# Mutating a nanobody against a gammaproteobacterial thioesterase

Target thioesterase: MEGLGFHRMVGTDPSGRAVVEYRVADHHCHAVAQGGYVTAWIDSAMARAVGAATNGEFGANTLEIKVSFYRPAMRGQLVTAEGWLDKLGRQIAFAEGELRDESGTVIAKGSSTIKLGKFARPESG

Starting nanobody, numbered sequentially along the chain: DVQLVESGGGLVQPGGSLRLSCAASGRTLRLYTVGWFRQAPGKEREFVVAIYRYGDTEDAVSLEGRFTISRDNAKNTVYLQINSLRPEDTAVYYCASALLRRNSPIPKPSDFHYWGQGTLVTVSS

In silico complex, binder last:
Amino acid sequence: MEGLGFHRMVGTDPSGRAVVEYRVADHHCHAVAQGGYVTAWIDSAMARAVGAATNGEFGANTLEIKVSFYRPAMRGQLVTAEGWLDKLGRQIAFAEGELRDESGTVIAKGSSTIKLGKFARPESG
Amino acid sequence: DVQLVESGGGLVQPGGSLRLSCAASGRTLRLYTVGWFRQAPGKEREFVVAIYRYGDTEDAVSLEGRFTISRDNAKNTVYLQINSLRPEDTAVYYCASALLRRNSPIPKPSDFHYWGQGTLVTVSS
Repeated sequence: MEGLGFHRMVGTDPSGRAVVEYRVADHHCHAVAQGGYVTAWIDSAMARAVGAATNGEFGANTLEIKVSFYRPAMRGQLVTAEGWLDKLGRQIAFAEGELRDESGTVIAKGSSTIKLGKFARPESG
Repeated sequence: DVQLVESGGGLVQPGGSLRLSCAASGRTLRLYTVGWFRQAPGKEREFVVAIYRYGDTEDAVSLEGRFTISRDNAKNTVYLQINSLRPEDTAVYYCASALLRRNSPIPKPSDFHYWGQGTLVTVSS
């Protein structure tokens, strides 16, 4: 089972912006894509924005996320999740994100508070 | 991430037309905003026209609509059509890409992160 499903394309900018394109698959859906998957797609884009702004030096640990759902995402659609940073501090970033269909119509909008984290090596001293 | 190559520049007479191309390689331009800029001798690089992810466009008002942008996603190429050419249009024309949001008042060179090498357009008597 693929968690978030297939992402087809990824774009990033060093300004702290990322876009990820997903195909809405059967396993994402009952009648329409479940809100948990929509949330995860938006969260992934916001987390990627942190990586983009920090040249890959920091990962993102989401502390809080809120998503508002405006329209359903339908089986078979291509959707684009976009994430960007409103503020990048030394330890905390504030991000926003959106999910849109191919025509640019908003499916969902979100925001998050993100703790910046460094990846620890498995080897300890 | 995205490599951009402009072509189609050359010598043209006043009143003529020219079509410039910006071909991309690496990742697709479909997710990016693409803009055209130009730099005349002794001047700073200035905004000409942009096309955003979902197809909407924005052009510099001072150019009086003589510059039209279009995108062919299948060819991963963006075009600049220049009509009614004037001697003051003589410049090196650059294409550039970014994940720029369309809410900016007018795109600036600092908003773009990936640039082509430029193609020279000379409008002469």

All structures and binding outcomes here are computer predictions, not measurements.

## Ile28, Phe99 and Gly101

Are isoleucine in place of Thr28, phenylalanine in place of Leu99 and glycine in place of Arg101 expected to enhance or reduce affinity? They are expected to reduce it greatly, with no reliable bound structure.

In the starting nanobody, Thr28 in CDR1 rests on target Met9. In CDR3, Leu99 lies across the target's Gly11–Asp13 and Arg17–Val19 stretches, while Arg101 forms salt bridges with target Glu82 and Glu98. The loss cannot be assigned to any one mutation.

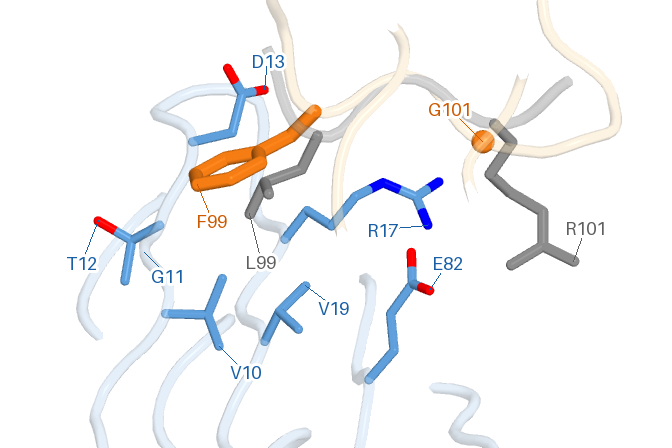
Phe99 and Gly101 near target Gly11, Val19 and Glu82, with old side chains gray, new ones orange and target residues blue. These views use one predicted model apiece and draw its polar contacts as dashes; the text goes by what most predictions agree on, which may be fewer bonds.

## Val98

With valine in place of Ala98, does the nanobody retain less predicted affinity than the starting design? Yes, far less.

Ala98 in CDR3 only grazes target Asp13, yet the variant finds no dependable binding position. A branched side chain may crowd the loop beside Leu99.

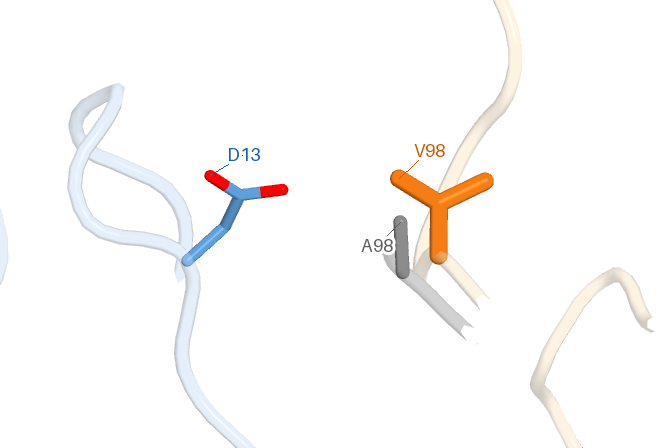
Valine in place of Ala98, near target Asp13.

## Gln113

Is any binding penalty predicted from glutamine in place of His113? None; it is a bonus, and the mutation is kept.

This CDR3 histidine sits against target Asp13 and Pro14. Glutamine stays against Asp13 and hydrogen-bonds to the backbone of target Thr12, so its flexible amide probably suits this exposed strand. Nanobody Leu99 loses its contacts with Asp13 and Arg17, while Leu31 and Tyr32 newly touch target Glu21 and Val10, respectively.

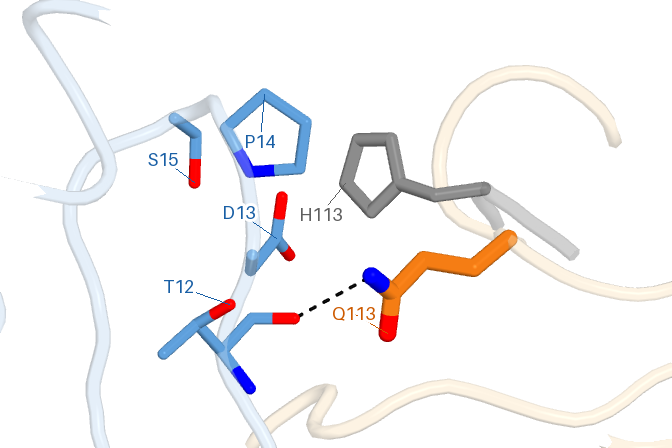
Glutamine in place of His113, near target Thr12, Asp13 and Pro14.

## Lys28

Is lysine in place of Thr28 bad news for predicted binding? Yes, very bad news compared with the best design so far.

Thr28 now just brushes target Arg8. Lysine would bring another positive charge close to that arginine, which may be why no convincing complex emerges.

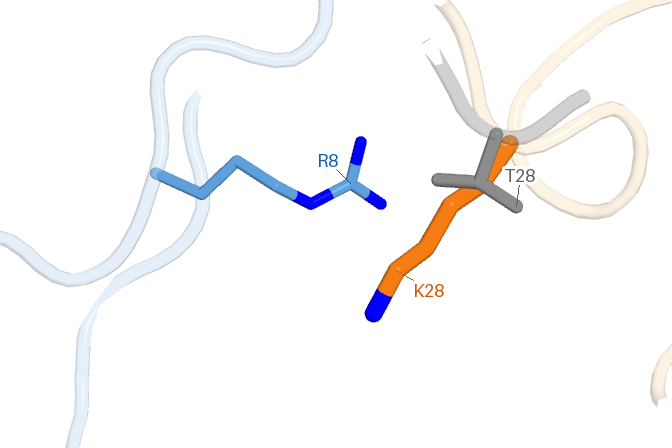
Lysine in place of Thr28 near target Arg8, overlaid on the earlier design's pose.

## Lys27, Asp31 and Glu32

With lysine in place of Arg27, aspartate in place of Leu31 and glutamate in place of Tyr32, is the nanobody predicted to attach better? No, it attaches far less well.

In CDR1, Arg27 hardly touches the target, and Lys27 makes no lasting contact. Asp31 gains a salt bridge to target Arg8 but sits near the like charge of target Glu21. Glu32 loses tyrosine's packing and backbone hydrogen bond with target Val10. The salt bridges from nanobody Arg30 to Glu21 and from nanobody Arg53 to target Glu82 also vanish. Together, the acids seem ill suited to this partly greasy, partly acidic patch.

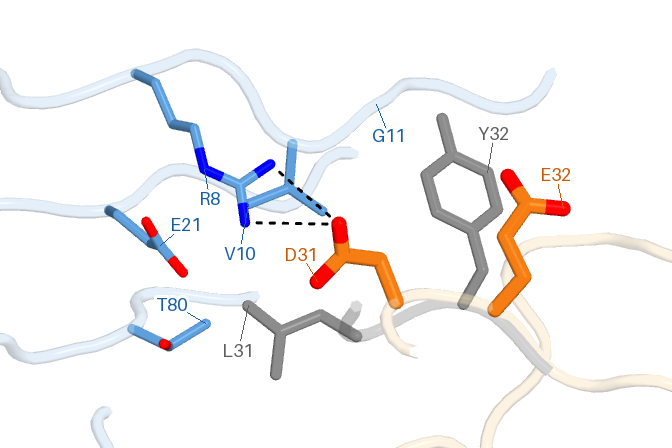
Asp31 and Glu32 near target Arg8, Val10 and Glu21.

## Trp32

Is tryptophan in place of Tyr32 expected to enhance or reduce affinity? It is expected to enhance it, and this variant becomes the best design so far.

Both residues lie against target Val10 and hydrogen-bond to its backbone, so the contacts alone do not explain the gain. The larger ring may cover the strand more fully, since neighboring target Gly11 has no side chain in the way.

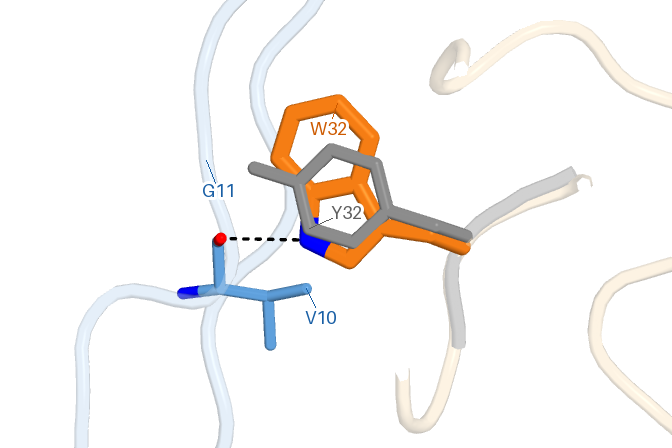
Tryptophan in place of Tyr32, near target Val10 and Gly11.

## His113

With histidine in place of Gln113, does the variant retain less predicted affinity than the best design so far? Yes, it retains less, so glutamine stays.

Histidine regains target Pro14 but gives up the hydrogen bond to the target's Thr12 backbone. The preference for glutamine thus holds with either Tyr32 or Trp32 in the nanobody, suggesting that the bond is worth more than the packing.

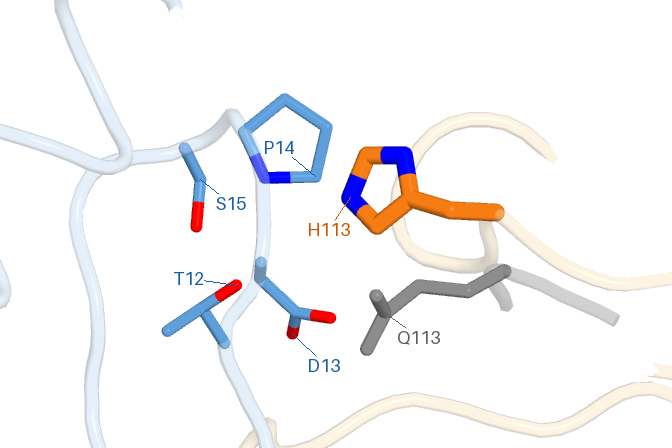
Histidine in place of Gln113, near target Thr12, Asp13 and Pro14.

## Gly31, Gly98 and Ala109

Is any binding penalty predicted from glycine in place of Leu31, glycine in place of Ala98 and alanine in place of Pro109? None; they bring a bonus, and all three carry forward.

Leu31 presses on target Val10 and Glu21, whereas glycine only skims Val10. CDR3 positions 98 and 109 make no persistent contact before or after. In CDR2, however, Arg53 now reaches target Val19 and Tyr54 reaches target Glu102. Trimming side chains may let the loops settle closer, though no single mutation can take the credit.

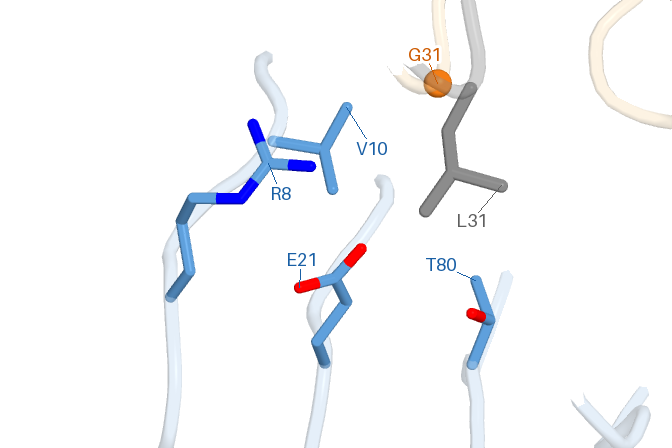
Glycine in place of Leu31, near target Val10 and Glu21.

## Ile27, Thr99 and Leu101

Are isoleucine in place of Arg27, threonine in place of Leu99 and leucine in place of Arg101 bad news for predicted binding? Yes, very bad news, and the placement of the nanobody becomes uncertain.

Arg27 has little contact to lose. Threonine offers less greasy surface than Leu99 for target Gly11, Thr12 and Val19, and leucine cannot reproduce Arg101's salt bridges. Either CDR3 mutation could be responsible.

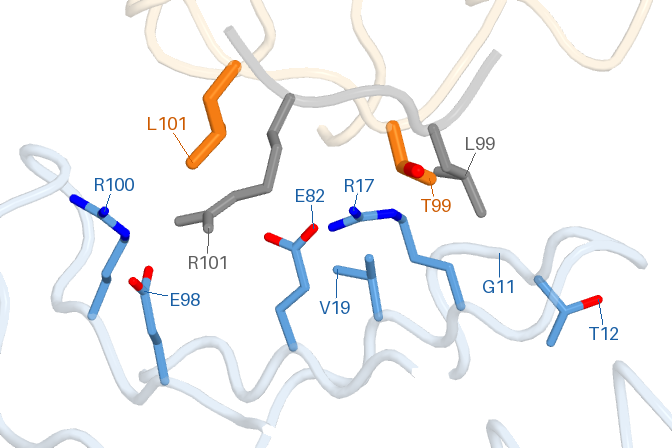
Thr99 and Leu101 near target Val19, Glu82 and Glu98.

## Lys53, Trp54 and Ile99

With lysine in place of Arg53, tryptophan in place of Tyr54 and isoleucine in place of Leu99, is the nanobody predicted to attach better? No, far less well, with no trustworthy bound arrangement.

Arg53 pairs with target Glu82, Tyr54 rests on target Arg100 and the Glu102–Gly104 loop, and Leu99 covers target Gly11, Thr12 and Val19. Each mutation keeps the chemical class, so exact shape probably matters at one or more of these positions.

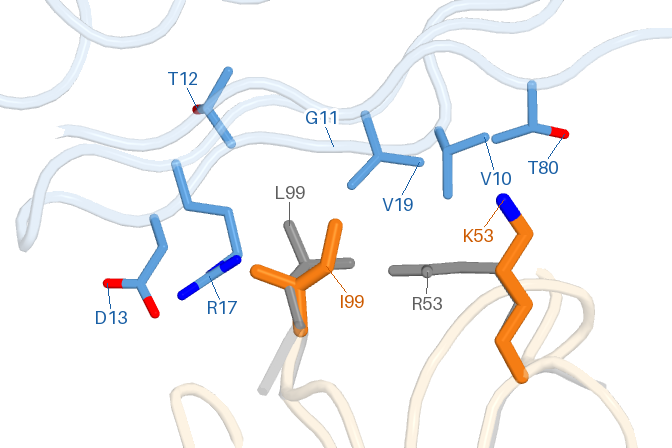
Lys53 and Ile99 near target Gly11, Val19 and Thr80, overlaid on the earlier design's pose.

## Arg31

Is arginine in place of Gly31 expected to enhance or reduce affinity? It is expected to reduce it.

Arginine improves on glycine's faint touch with target Val10 and hydrogen-bonds to the backbone of target Glu102. But nanobody Arg53 loses target Val19, and Tyr54 loses target Glu102 and Ser103. As with leucine, bulk here appears to hold CDR2 away.

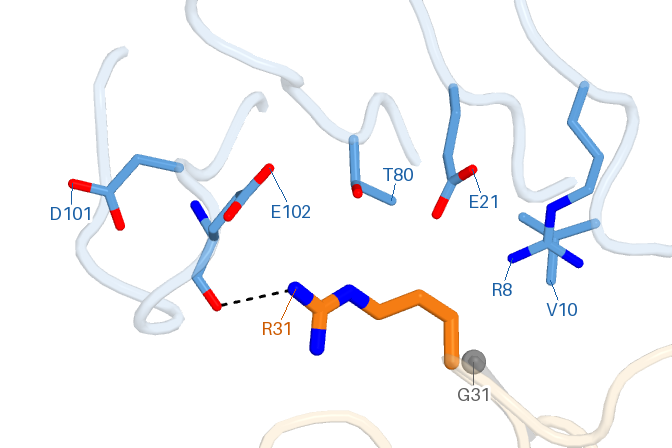
Arginine in place of Gly31, near target Val10 and Glu102.

## Asn58

With asparagine in place of Glu58, does the variant retain less predicted affinity than the best design so far? No, it retains about the same, and Glu58 stays.

Neither residue at this CDR2 position holds onto the target, so removing the charge probably matters little.

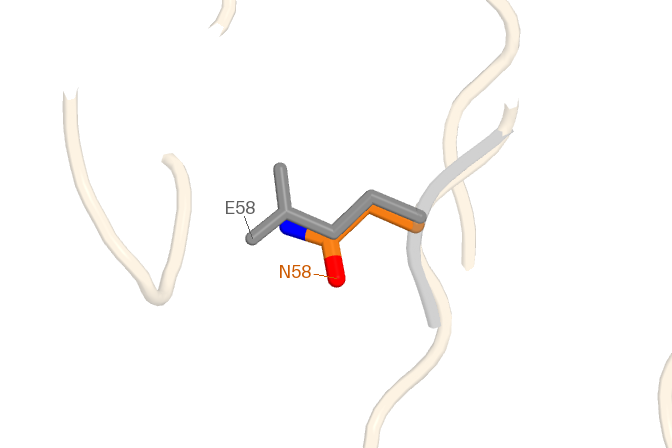
Asparagine in place of Glu58, with no target residue close enough to draw.

## Pro99

Is any binding penalty predicted from proline in place of Leu99? Yes, a large one, and no credible complex forms.

This variant isolates position 99. Proline lacks leucine's reach over target Gly11, Thr12 and Val19, and it also constrains the CDR3 backbone. Either effect could explain the loss.

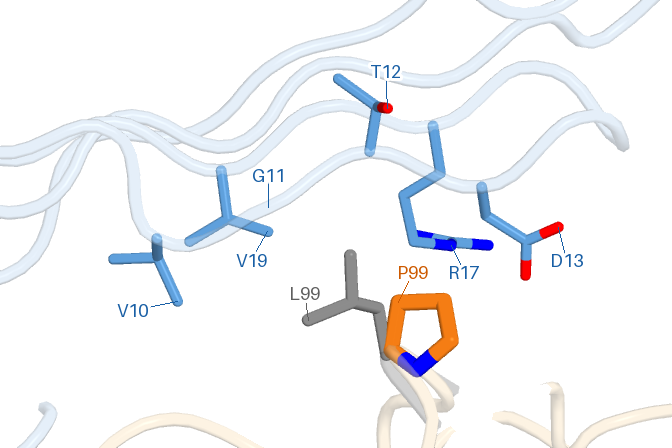
Proline in place of Leu99 near target Gly11, Thr12 and Val19, overlaid on the earlier design's pose.

## Phe54, Gly101 and Ala113

Are phenylalanine in place of Tyr54, glycine in place of Arg101 and alanine in place of Gln113 bad news for predicted binding? Yes, they weaken it.

Phenylalanine keeps tyrosine's contacts and adds target Thr80. Gly101 loses arginine's salt bridges and its packing on target Arg17 and Trp84, while Ala113 lets go of target Thr12 and Asp13. The CDR3 mutations are the likelier causes, although the nanobody still docks without Arg101.

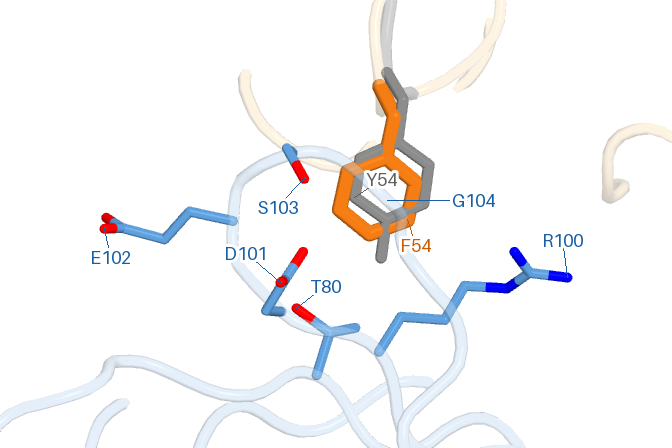
Phenylalanine in place of Tyr54, near target Thr80, Arg100 and Glu102.

## Pro106

With proline in place of Ile106, is the nanobody predicted to attach better? No, about as before, and Ile106 stays.

Neither residue makes sustained contact with the target, and this part of CDR3 seems to tolerate a stiffer backbone.

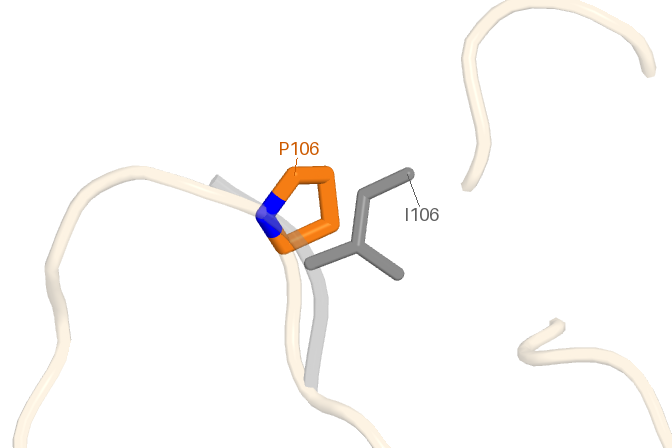
Proline in place of Ile106, with no target residue close enough to draw.

## Pro31, Arg99 and Asn111

Are proline in place of Gly31, arginine in place of Leu99 and asparagine in place of Asp111 expected to enhance or reduce affinity? They are expected to reduce it sharply, leaving the binding position unresolved.

Gly31 and CDR3's Asp111 only graze target Val10 and Asp13, respectively. Arg99 would put a charge on leucine's packing site near target Arg17, and proline may distort CDR1, but these effects cannot be separated.

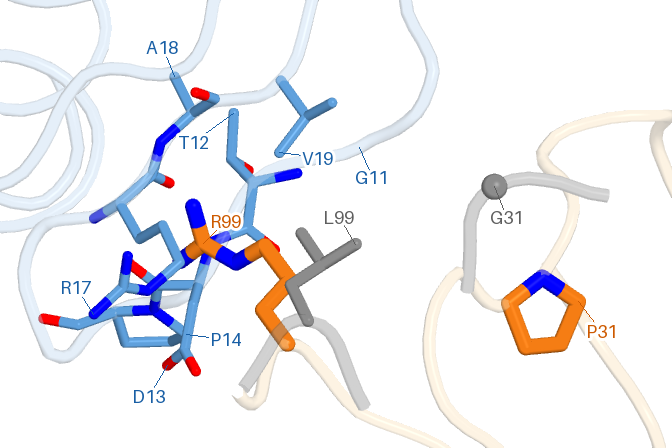
Pro31 and Arg99 near target Gly11, Arg17 and Val19, overlaid on the earlier design's pose.

## Trp27, Trp30 and Phe101

With tryptophan in place of Arg27, tryptophan in place of Arg30 and phenylalanine in place of Arg101, does the variant retain less predicted affinity than the best design so far? Yes, far less, with no reliable docking.

Arg27 is peripheral, but Arg30 in CDR1 makes a backbone hydrogen bond with target Arg8 and pairs with target Glu21. Aromatic rings can replace neither that salt bridge nor those of Arg101, which probably outweighs relieving the repulsion from nearby target arginines.

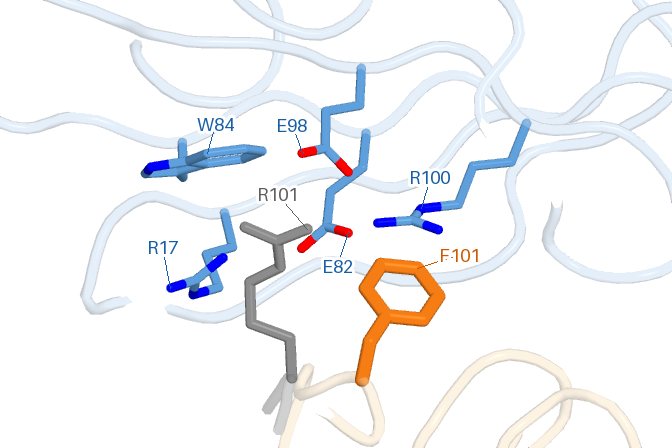
Phenylalanine in place of Arg101, near target Glu82, Trp84 and Glu98.

## Phe27

Is any binding penalty predicted from phenylalanine in place of Arg27? None, and no bonus either, so Arg27 stays.

Arginine only brushes target Val10, and phenylalanine makes no regular contact. This suggests that the earlier losses involving position 27 came mainly from the accompanying mutations.

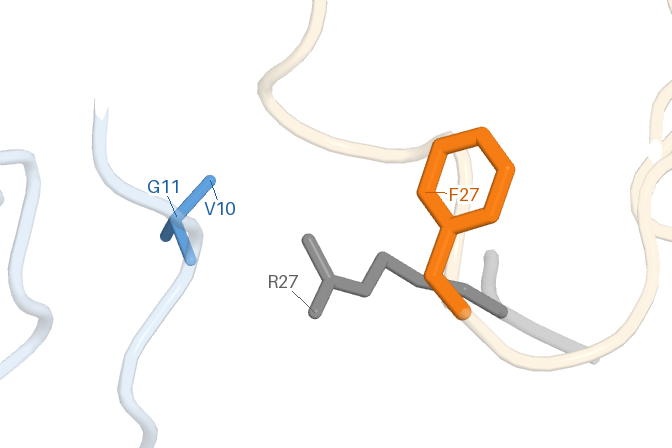
Phenylalanine in place of Arg27, near target Val10 and Gly11.

## What this target wants from a binder

The best design overall carries Gly31, Trp32, Gly98, Ala109 and Gln113. It is predicted to bind far better than the start, with a confidently modelled interface.

Its sequence is: DVQLVESGGGLVQPGGSLRLSCAASGRTLRGWTVGWFRQAPGKEREFVVAIYRYGDTEDAVSLEGRFTISRDNAKNTVYLQINSLRPEDTAVYYCASGLLRRNSPIPKASDFQYWGQGTLVTVSS

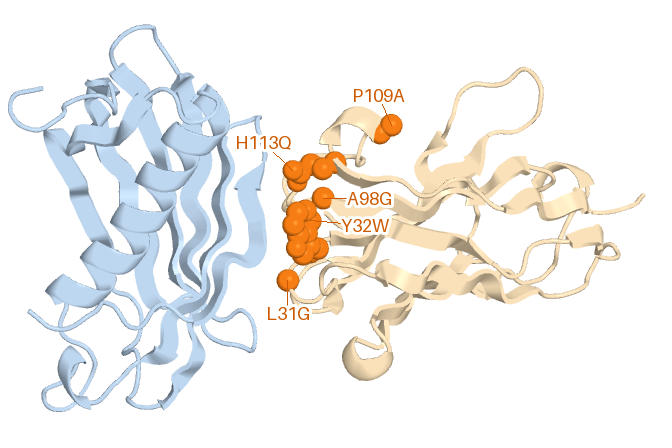
The final complex, with the target pale blue, the nanobody pale orange and side chains that differ from the start as orange spheres.

Along the target's Val10–Asp13 strand, the predictions favor close packing and hydrogen bonds to the backbone. Nanobody Trp32 supplies a broad ring over Val10 and Gly11, Gln113 offers an amide to Thr12, and Leu99 covers Gly11, Thr12 and Val19. Every variant replacing that leucine fares far worse, though only proline is tested alone.

The predictions also favor keeping nanobody Arg30 opposite target Glu21, Arg53 opposite Glu82, and Arg101 opposite Glu82 and Glu98, with an aromatic ring at nanobody position 54 against the target's Glu102–Gly104 loop. These preferences rest on contacts and combined mutations.

Small residues are favored at nanobody positions 31 and 98, while 27, 58 and 106 tolerate the single mutations tried. The predictions argue against lysine at 28, arginine at 31, valine at 98, paired acids at 31 and 32, and any new contact won at the expense of its neighbors.